Shaping a minibinder for a charged surface on an aldolase

How does a small protein hold on to a surface that is already comfortable in water? Our target is 4-hydroxy-4-methyl-2-oxoglutarate aldolase from Bacillales, and the site is a stretch of helices and loops where arginines, lysines, glutamates and serines surround a few hydrophobic side chains. Any polar group that a binder covers gives up some of its water, and something has to pay for that loss.

The target sequence is: MKEVKTADLCDEFHEELQICTLSFQSYGKKKTFSGPIATVKVKDDNILVREAISSISKGAVLVVDGEGSKNCALLGDRLAAIALKRELAGIIIYGCVRDSAELAKLDLGILAIDTMPLKSKKEGKGERDSILQFGSVEWKPRNYVYADEDGVVISPRPLA

We start from this helical minibinder of 85 residues: NPAVDKMEGAVDLMEINVQEAKKASPKEIPANEIKLKVMRRYLAEGEEALKGLEGENRKEMKAHIKKAKKLIKQQEEEIERLKNQ

Predicted complex (target, then binder):
Amino acid sequence: MKEVKTADLCDEFHEELQICTLSFQSYGKKKTFSGPIATVKVKDDNILVREAISSISKGAVLVVDGEGSKNCALLGDRLAAIALKRELAGIIIYGCVRDSAELAKLDLGILAIDTMPLKSKKEGKGERDSILQFGSVEWKPRNYVYADEDGVVISPRPLA
Amino acid sequence: NPAVDKMEGAVDLMEINVQEAKKASPKEIPANEIKLKVMRRYLAEGEEALKGLEGENRKEMKAHIKKAKKLIKQQEEEIERLKNQ
Repeated sequence: MKEVKTADLCDEFHEELQICTLSFQSYGKKKTFSGPIATVKVKDDNILVREAISSISKGAVLVVDGEGSKNCALLGDRLAAIALKRELAGIIIYGCVRDSAELAKLDLGILAIDTMPLKSKKEGKGERDSILQFGSVEWKPRNYVYADEDGVVISPRPLA
Repeated sequence: NPAVDKMEGAVDLMEINVQEAKKASPKEIPANEIKLKVMRRYLAEGEEALKGLEGENRKEMKAHIKKAKKLIKQQEEEIERLKNQ
């Protein structure tokens, strides 16, 4: 599949796009990625993140609303390796990750706010498959996200 | 097959759960109990999906179910070990 730049998408499809204004850092080896959105909303607890990674469709981008918390990591290298094995396109986290040196070796898109070495709670609280609101955009399940070094944009349909 | 692929992912997660339980302290017993409940749910879902599978997909699902049962037993044993510390 030919790589699609977010700037080119904006030039052609600006009126159809939501443009995320949140500044992410890239932790995975893959800097450009796209796919249908799957959503999780949690607070300092990654049980539902784990469940989503083990169950969502090949090619999906998992979007995690961790409420921007820097209290703990929601993703580490072991869970990211499962995502890669299951051929997810990427993971976008409004929250923190850990094991960044190991994440950098994975051919997977990984965006997050920052690193935090503490692990999350495992109480199972949160919600899957809801519409998320962060970064000045709505993240609707089965909408499409496109990410690269210049930013993150969302479309109601797959684009070129 | 989507159901078989999903069960394979679940088994991979169960292996992580068991490894985490081996490193856990007694204060983490409640977290490991929750992981066990989730593992049991995945097994039940796999066993239900098996009813609709034939041929190679059925053979693969049975293998995953067998491994899931072994991992669930291991998780139960690790939780019991933690309770006895």

Every structure here is computed, and every verdict on binding is inferred from those models rather than measured. Each mutant is made from the running best and compared with it, beginning with the starting design.

We begin with G9H, in the binder's first helix, where G9 only grazes the target's S54 and R86. The G9H variant's engagement with the target likely fades. The mutant cannot be placed on the target with confidence, so we have no new contacts to inspect. Glycine has no side chain, and a reasonable inference is that there is too little room here for one. We keep G9.

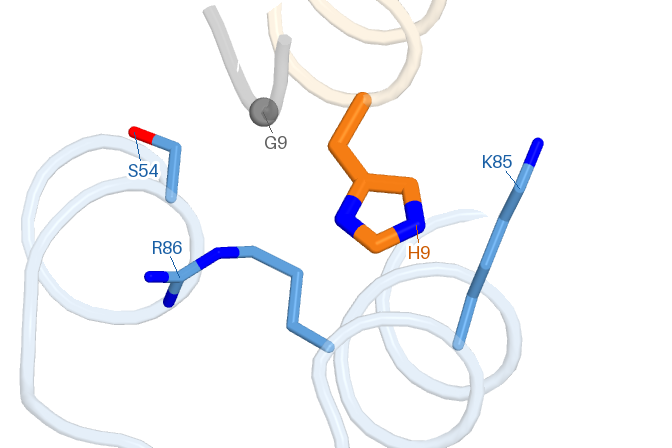
G9H near target S54, K85 and R86, with the old side chain in gray, the new one in orange and the target's residues in blue. Throughout, dashed lines are the polar contacts of just the one model drawn; a bond that most other predictions lack is treated as absent in the text.

Consider Q75M, out on the third helix, where the glutamine makes no lasting contact with the target. In the models, this mutation tends to leave binding alone. Methionine finds no partner either, presumably because the position lies away from the interface, and the mutation is set aside.

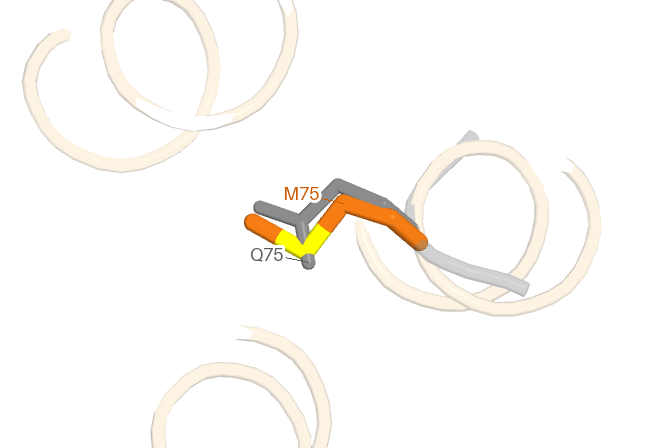
Q75M, with no target residue close enough to be drawn.

Back on the first helix, K23E reverses the charge of a lysine that also has no steady partner on the target. The predicted grip of the K23E variant tightens greatly. E23 forms a salt bridge with target R78, while elsewhere the binder's Y42 loses its hydrogen bond to target S54. Putting a negative charge where a positive one stood near an arginine seems to be worth much more than that loss. This mutant becomes the running best.

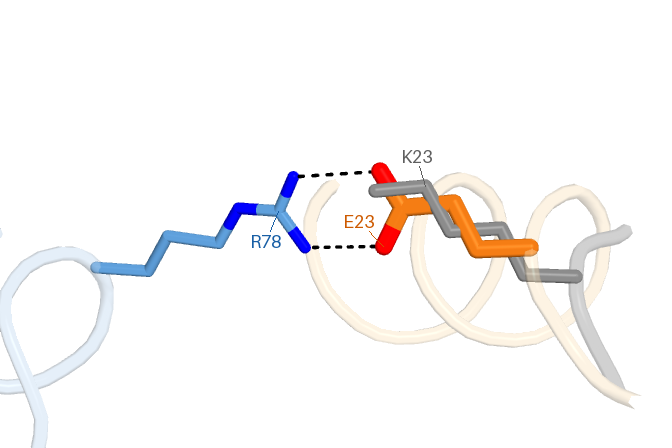
K23E, shown with target R78.

On the second helix, I34V removes one carbon from an isoleucine that rests against E123, in a loop of the target. In the I34V variant, the binder's hold is predicted to be stronger. Valine keeps that contact and also packs against target I47. A smaller residue has gained a neighbor, perhaps because it lets the helix settle more snugly. We carry I34V forward along with K23E.

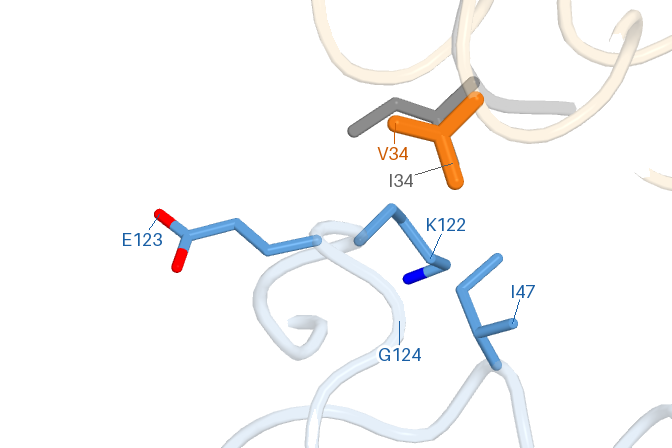
I34V among target I47, K122, E123 and G124.

E23D shortens the glutamate that pairs with target R78, while preserving its charge. The E23D variant's engagement with the target likely weakens. Aspartate still makes the salt bridge, so the contacts alone don't explain the difference. Possibly the shorter arm reaches the arginine less comfortably in this version of the binder. E23 stays.

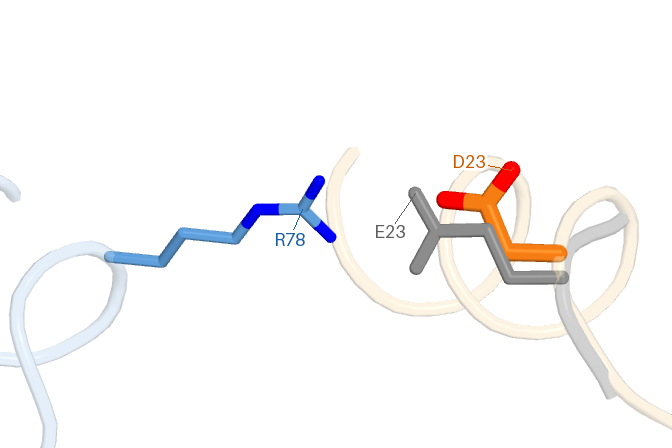
E23D beside target R78.

Now take E8P, near the start of the first helix, where E8 makes a salt bridge with target K85. This mutation tends to leave predicted binding where it was. Proline has no steady contact with the target, so the bridge appears dispensable, perhaps because the binder's D12 also pairs with that lysine. Proline often disrupts helices, but no net cost shows here. The running best keeps E8.

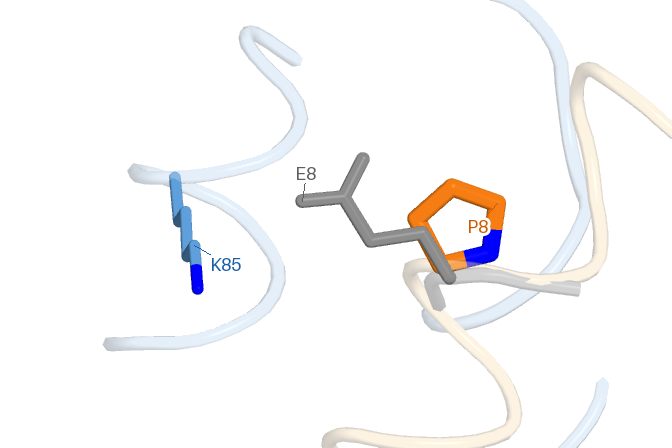
E8P, shown with target K85.

L13V puts a shorter, branched side chain in place of a first-helix leucine that lies against target R50 and S54. The modelled grip of the L13V variant neither tightens nor loosens. Valine only brushes target R50, S54 and I82, and the binder's V38 loses its packing with target E51. The contacts don't tell us why this thinner packing goes unpunished. We stay with leucine.

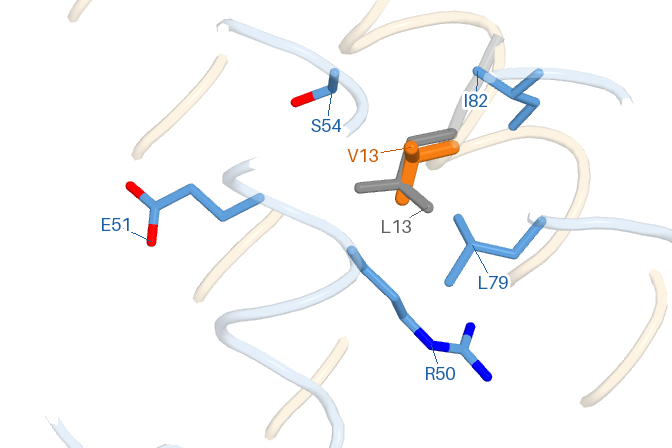
L13V among target R50, E51, S54, L79 and I82.

One turn along, I16L exchanges an isoleucine that packs against target R78 and I82 for its isomer. In the I16L variant, the binder's computed hold on the target is stronger. Leucine touches the same residues, so any explanation in terms of shape is an inference. Moving the branch away from the backbone may improve the fit, and leucine is also generally more at home in a helix. I16L joins the running best.

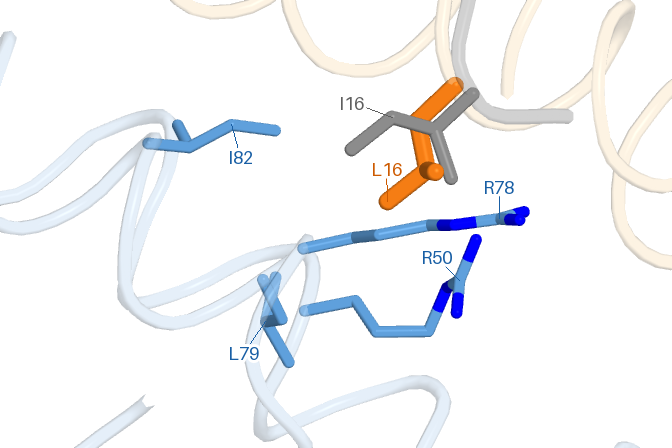
I16L among target R50, R78, L79 and I82.

V34E brings a charge to the second-helix valine, which now sits against target I47, K122 and E123. The V34E variant's engagement with the target likely fades. Glutamate keeps all of those neighbors. The lysine might welcome an acid, but a carboxylate beside a hydrophobic isoleucine and another glutamate is probably a poor bargain overall. V34 is retained.

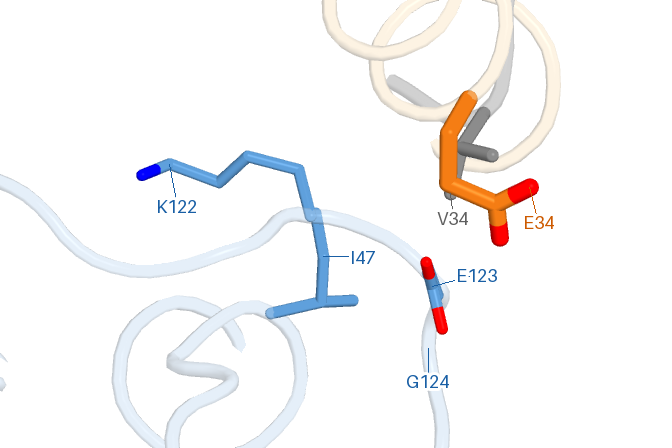
V34E with target I47, K122, E123 and G124.

Consider G9S, which adds a small polar side chain where the binder's glycine lightly touches target S54 and R86. It tends to worsen predicted binding, and by a large margin. Serine packs against both residues and hydrogen-bonds to the arginine, but look at what happens elsewhere. Binder K6 comes away from target S55, and binder Y42 gives up its packing and hydrogen bond with target E51 for a hydrogen bond to target S54. Taken with the histidine result, this suggests that a side chain here disturbs the way the whole binder sits. Glycine stays.

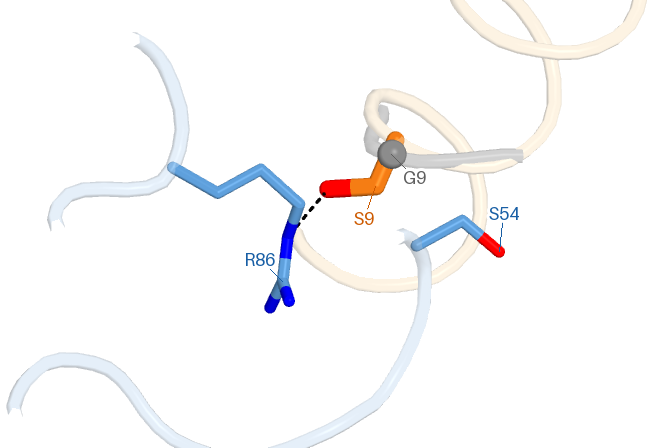
G9S beside target S54 and R86.

D5E lengthens an aspartate early in the first helix that has only a glancing contact with target R86. The D5E variant's engagement with the target likely remains steady. Glutamate makes the same faint contact, so the extra reach apparently buys nothing, and we leave the mutation behind.

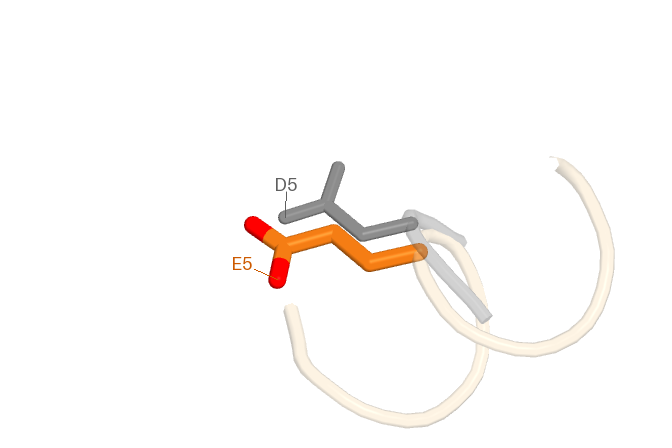
D5E, with no target residue near enough to appear.

E23Y replaces the binder's salt-bridge partner for target R78 with an aromatic ring. In the E23Y variant, the binder's hold is expected to be weaker. Tyrosine can in principle stack against an arginine, but here it finds no stable contact with the target. The lost charge pair is the likely cost, and we keep E23.

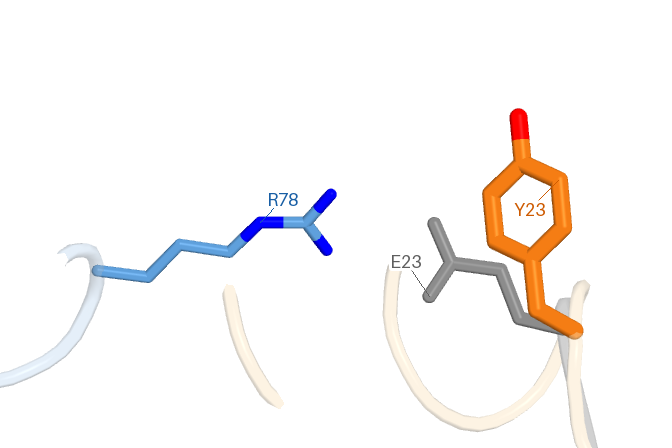
E23Y, shown with target R78.

N17R changes a first-helix asparagine that hydrogen-bonds to target R50. The N17R variant's engagement with the target likely falls away sharply. The modelling gives no reliable arrangement of the complex, so we can only reason from chemistry. A long, positive side chain would probably both crowd and repel the target's arginine, besides giving up the hydrogen bond. N17 remains.

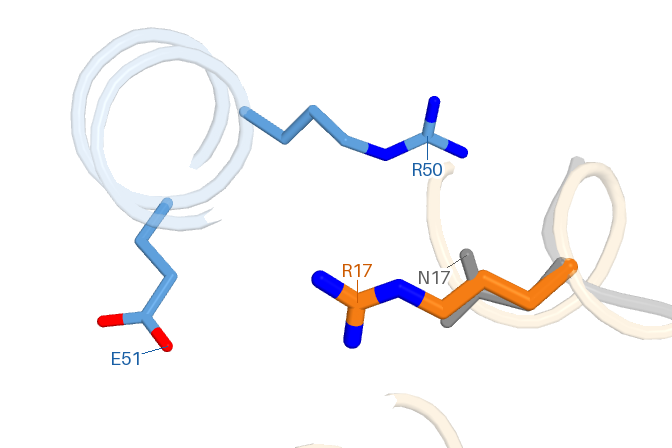
N17R near target R50 and E51.

Take L13V again, this time with leucine at binder position 16, and with L13 still resting against target R50 and S54. The mutation tends to leave computed binding alone. Valine keeps the packing with target S54 only, and binder Y42 loses its hydrogen bond to target E51. Position 13 seems to accept either hydrophobic residue in both settings, and the running best keeps its leucine.

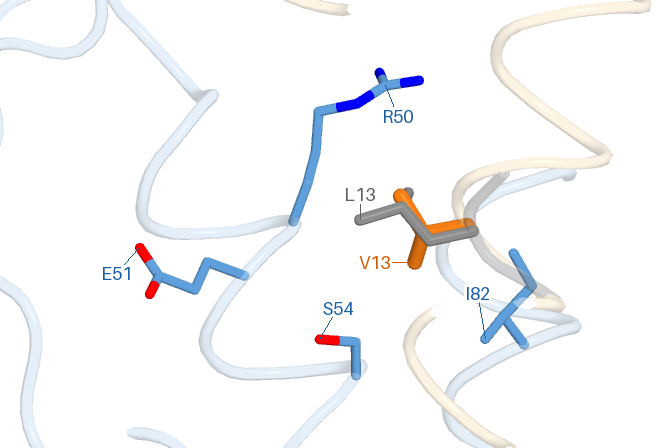
L13V with target R50, E51, S54 and I82.

On the second helix, Y42Q replaces a tyrosine that both packs against target E51 and hydrogen-bonds to it. The predicted grip of the Y42Q variant tightens. Glutamine makes a hydrogen bond to target S54 instead. Tyrosine reaches that serine in some other variants, so the bond alone is unlikely to be the whole story; a slimmer, more flexible side chain may make it with less strain. Y42Q is carried forward.

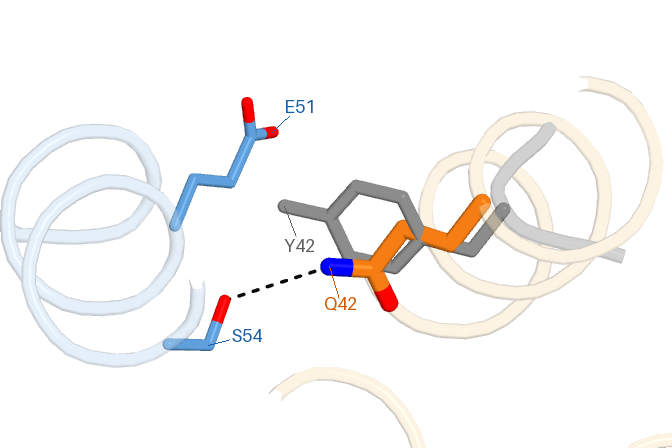
Y42Q beside target E51 and S54.

N17W puts a large, uncharged ring system in place of the asparagine that hydrogen-bonds to target R50. In the N17W variant, the binder's modelled hold is weaker. Tryptophan lies against the arginine, but the hydrogen bond is gone. Together with N17R, this suggests that the position suits a compact polar partner better than a bulky one. We keep the asparagine.

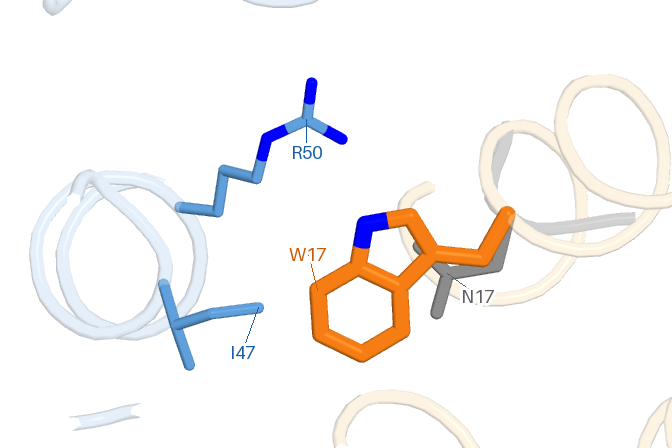
N17W near target I47 and R50.

We return to E23D, now in a binder that has gained I16L and Y42Q, where E23 still pairs with target R78. The E23D variant's engagement with the target likely remains steady. Aspartate now only skims the arginine, yet it fares as well as glutamate, whereas earlier it kept the bridge and fared worse. The contacts don't account for this, though the intervening mutations may have made the binder less dependent on that pairing. E23 stays.

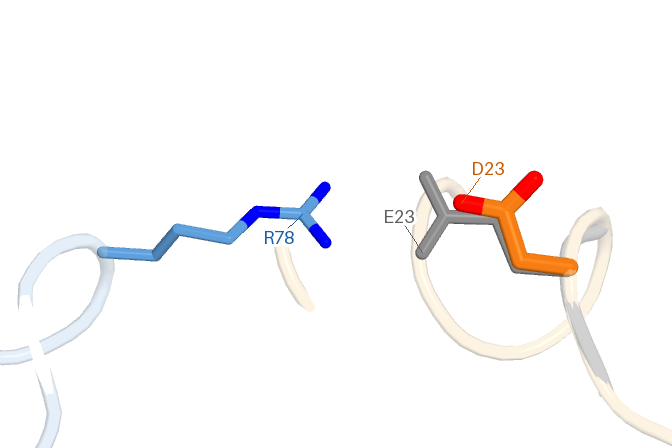
E23D, shown with target R78.

The best design overall therefore carries K23E, I34V, I16L and Y42Q, and it is predicted to bind far better than the start, with a confidently modelled interface.

Its sequence is: NPAVDKMEGAVDLMELNVQEAKEASPKEIPANEVKLKVMRRQLAEGEEALKGLEGENRKEMKAHIKKAKKLIKQQEEEIERLKNQ

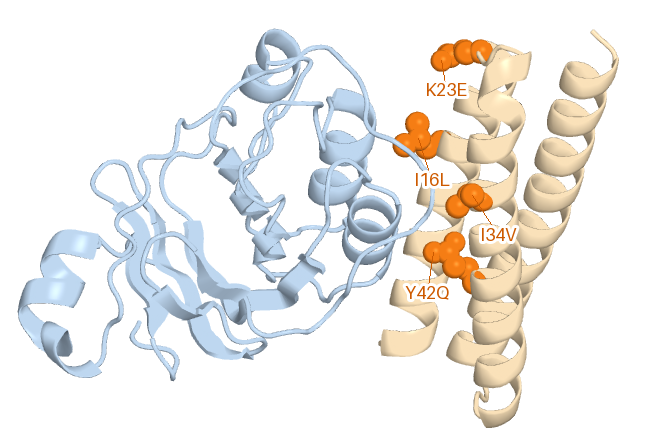
The whole final complex, with the target in pale blue, the binder in pale orange and the side chains that differ from the start as orange spheres.

So what does this target want from a binder? The predictions favor acids placed opposite its basic residues. The clearest case is glutamate at binder position 23, facing target R78: lysine and tyrosine both do worse there, and aspartate at best matches it. Binder D12, E20 and E28 likewise pair with target K85, R50 and K119, and binder R41 answers target E51, although no mutant tests those pairs. Not every salt bridge counts, as the dispensable one at binder position 8 shows.

Among those charges, the predictions favor modest hydrophobic side chains of a particular shape: leucine at binder position 16 against target R78 and I82, valine at 34 against target I47 and the nearby loop, and either leucine or valine at 13. They favor neutral amides for the hydrogen bonds, with asparagine at 17 for target R50 and glutamine at 42 for target S54. The changes tried at binder positions 5 and 75 make little difference. What the models disfavor is an acid at 34, bulk and especially arginine at 17, and the loss of glycine at 9, where even a serine appears to be too much.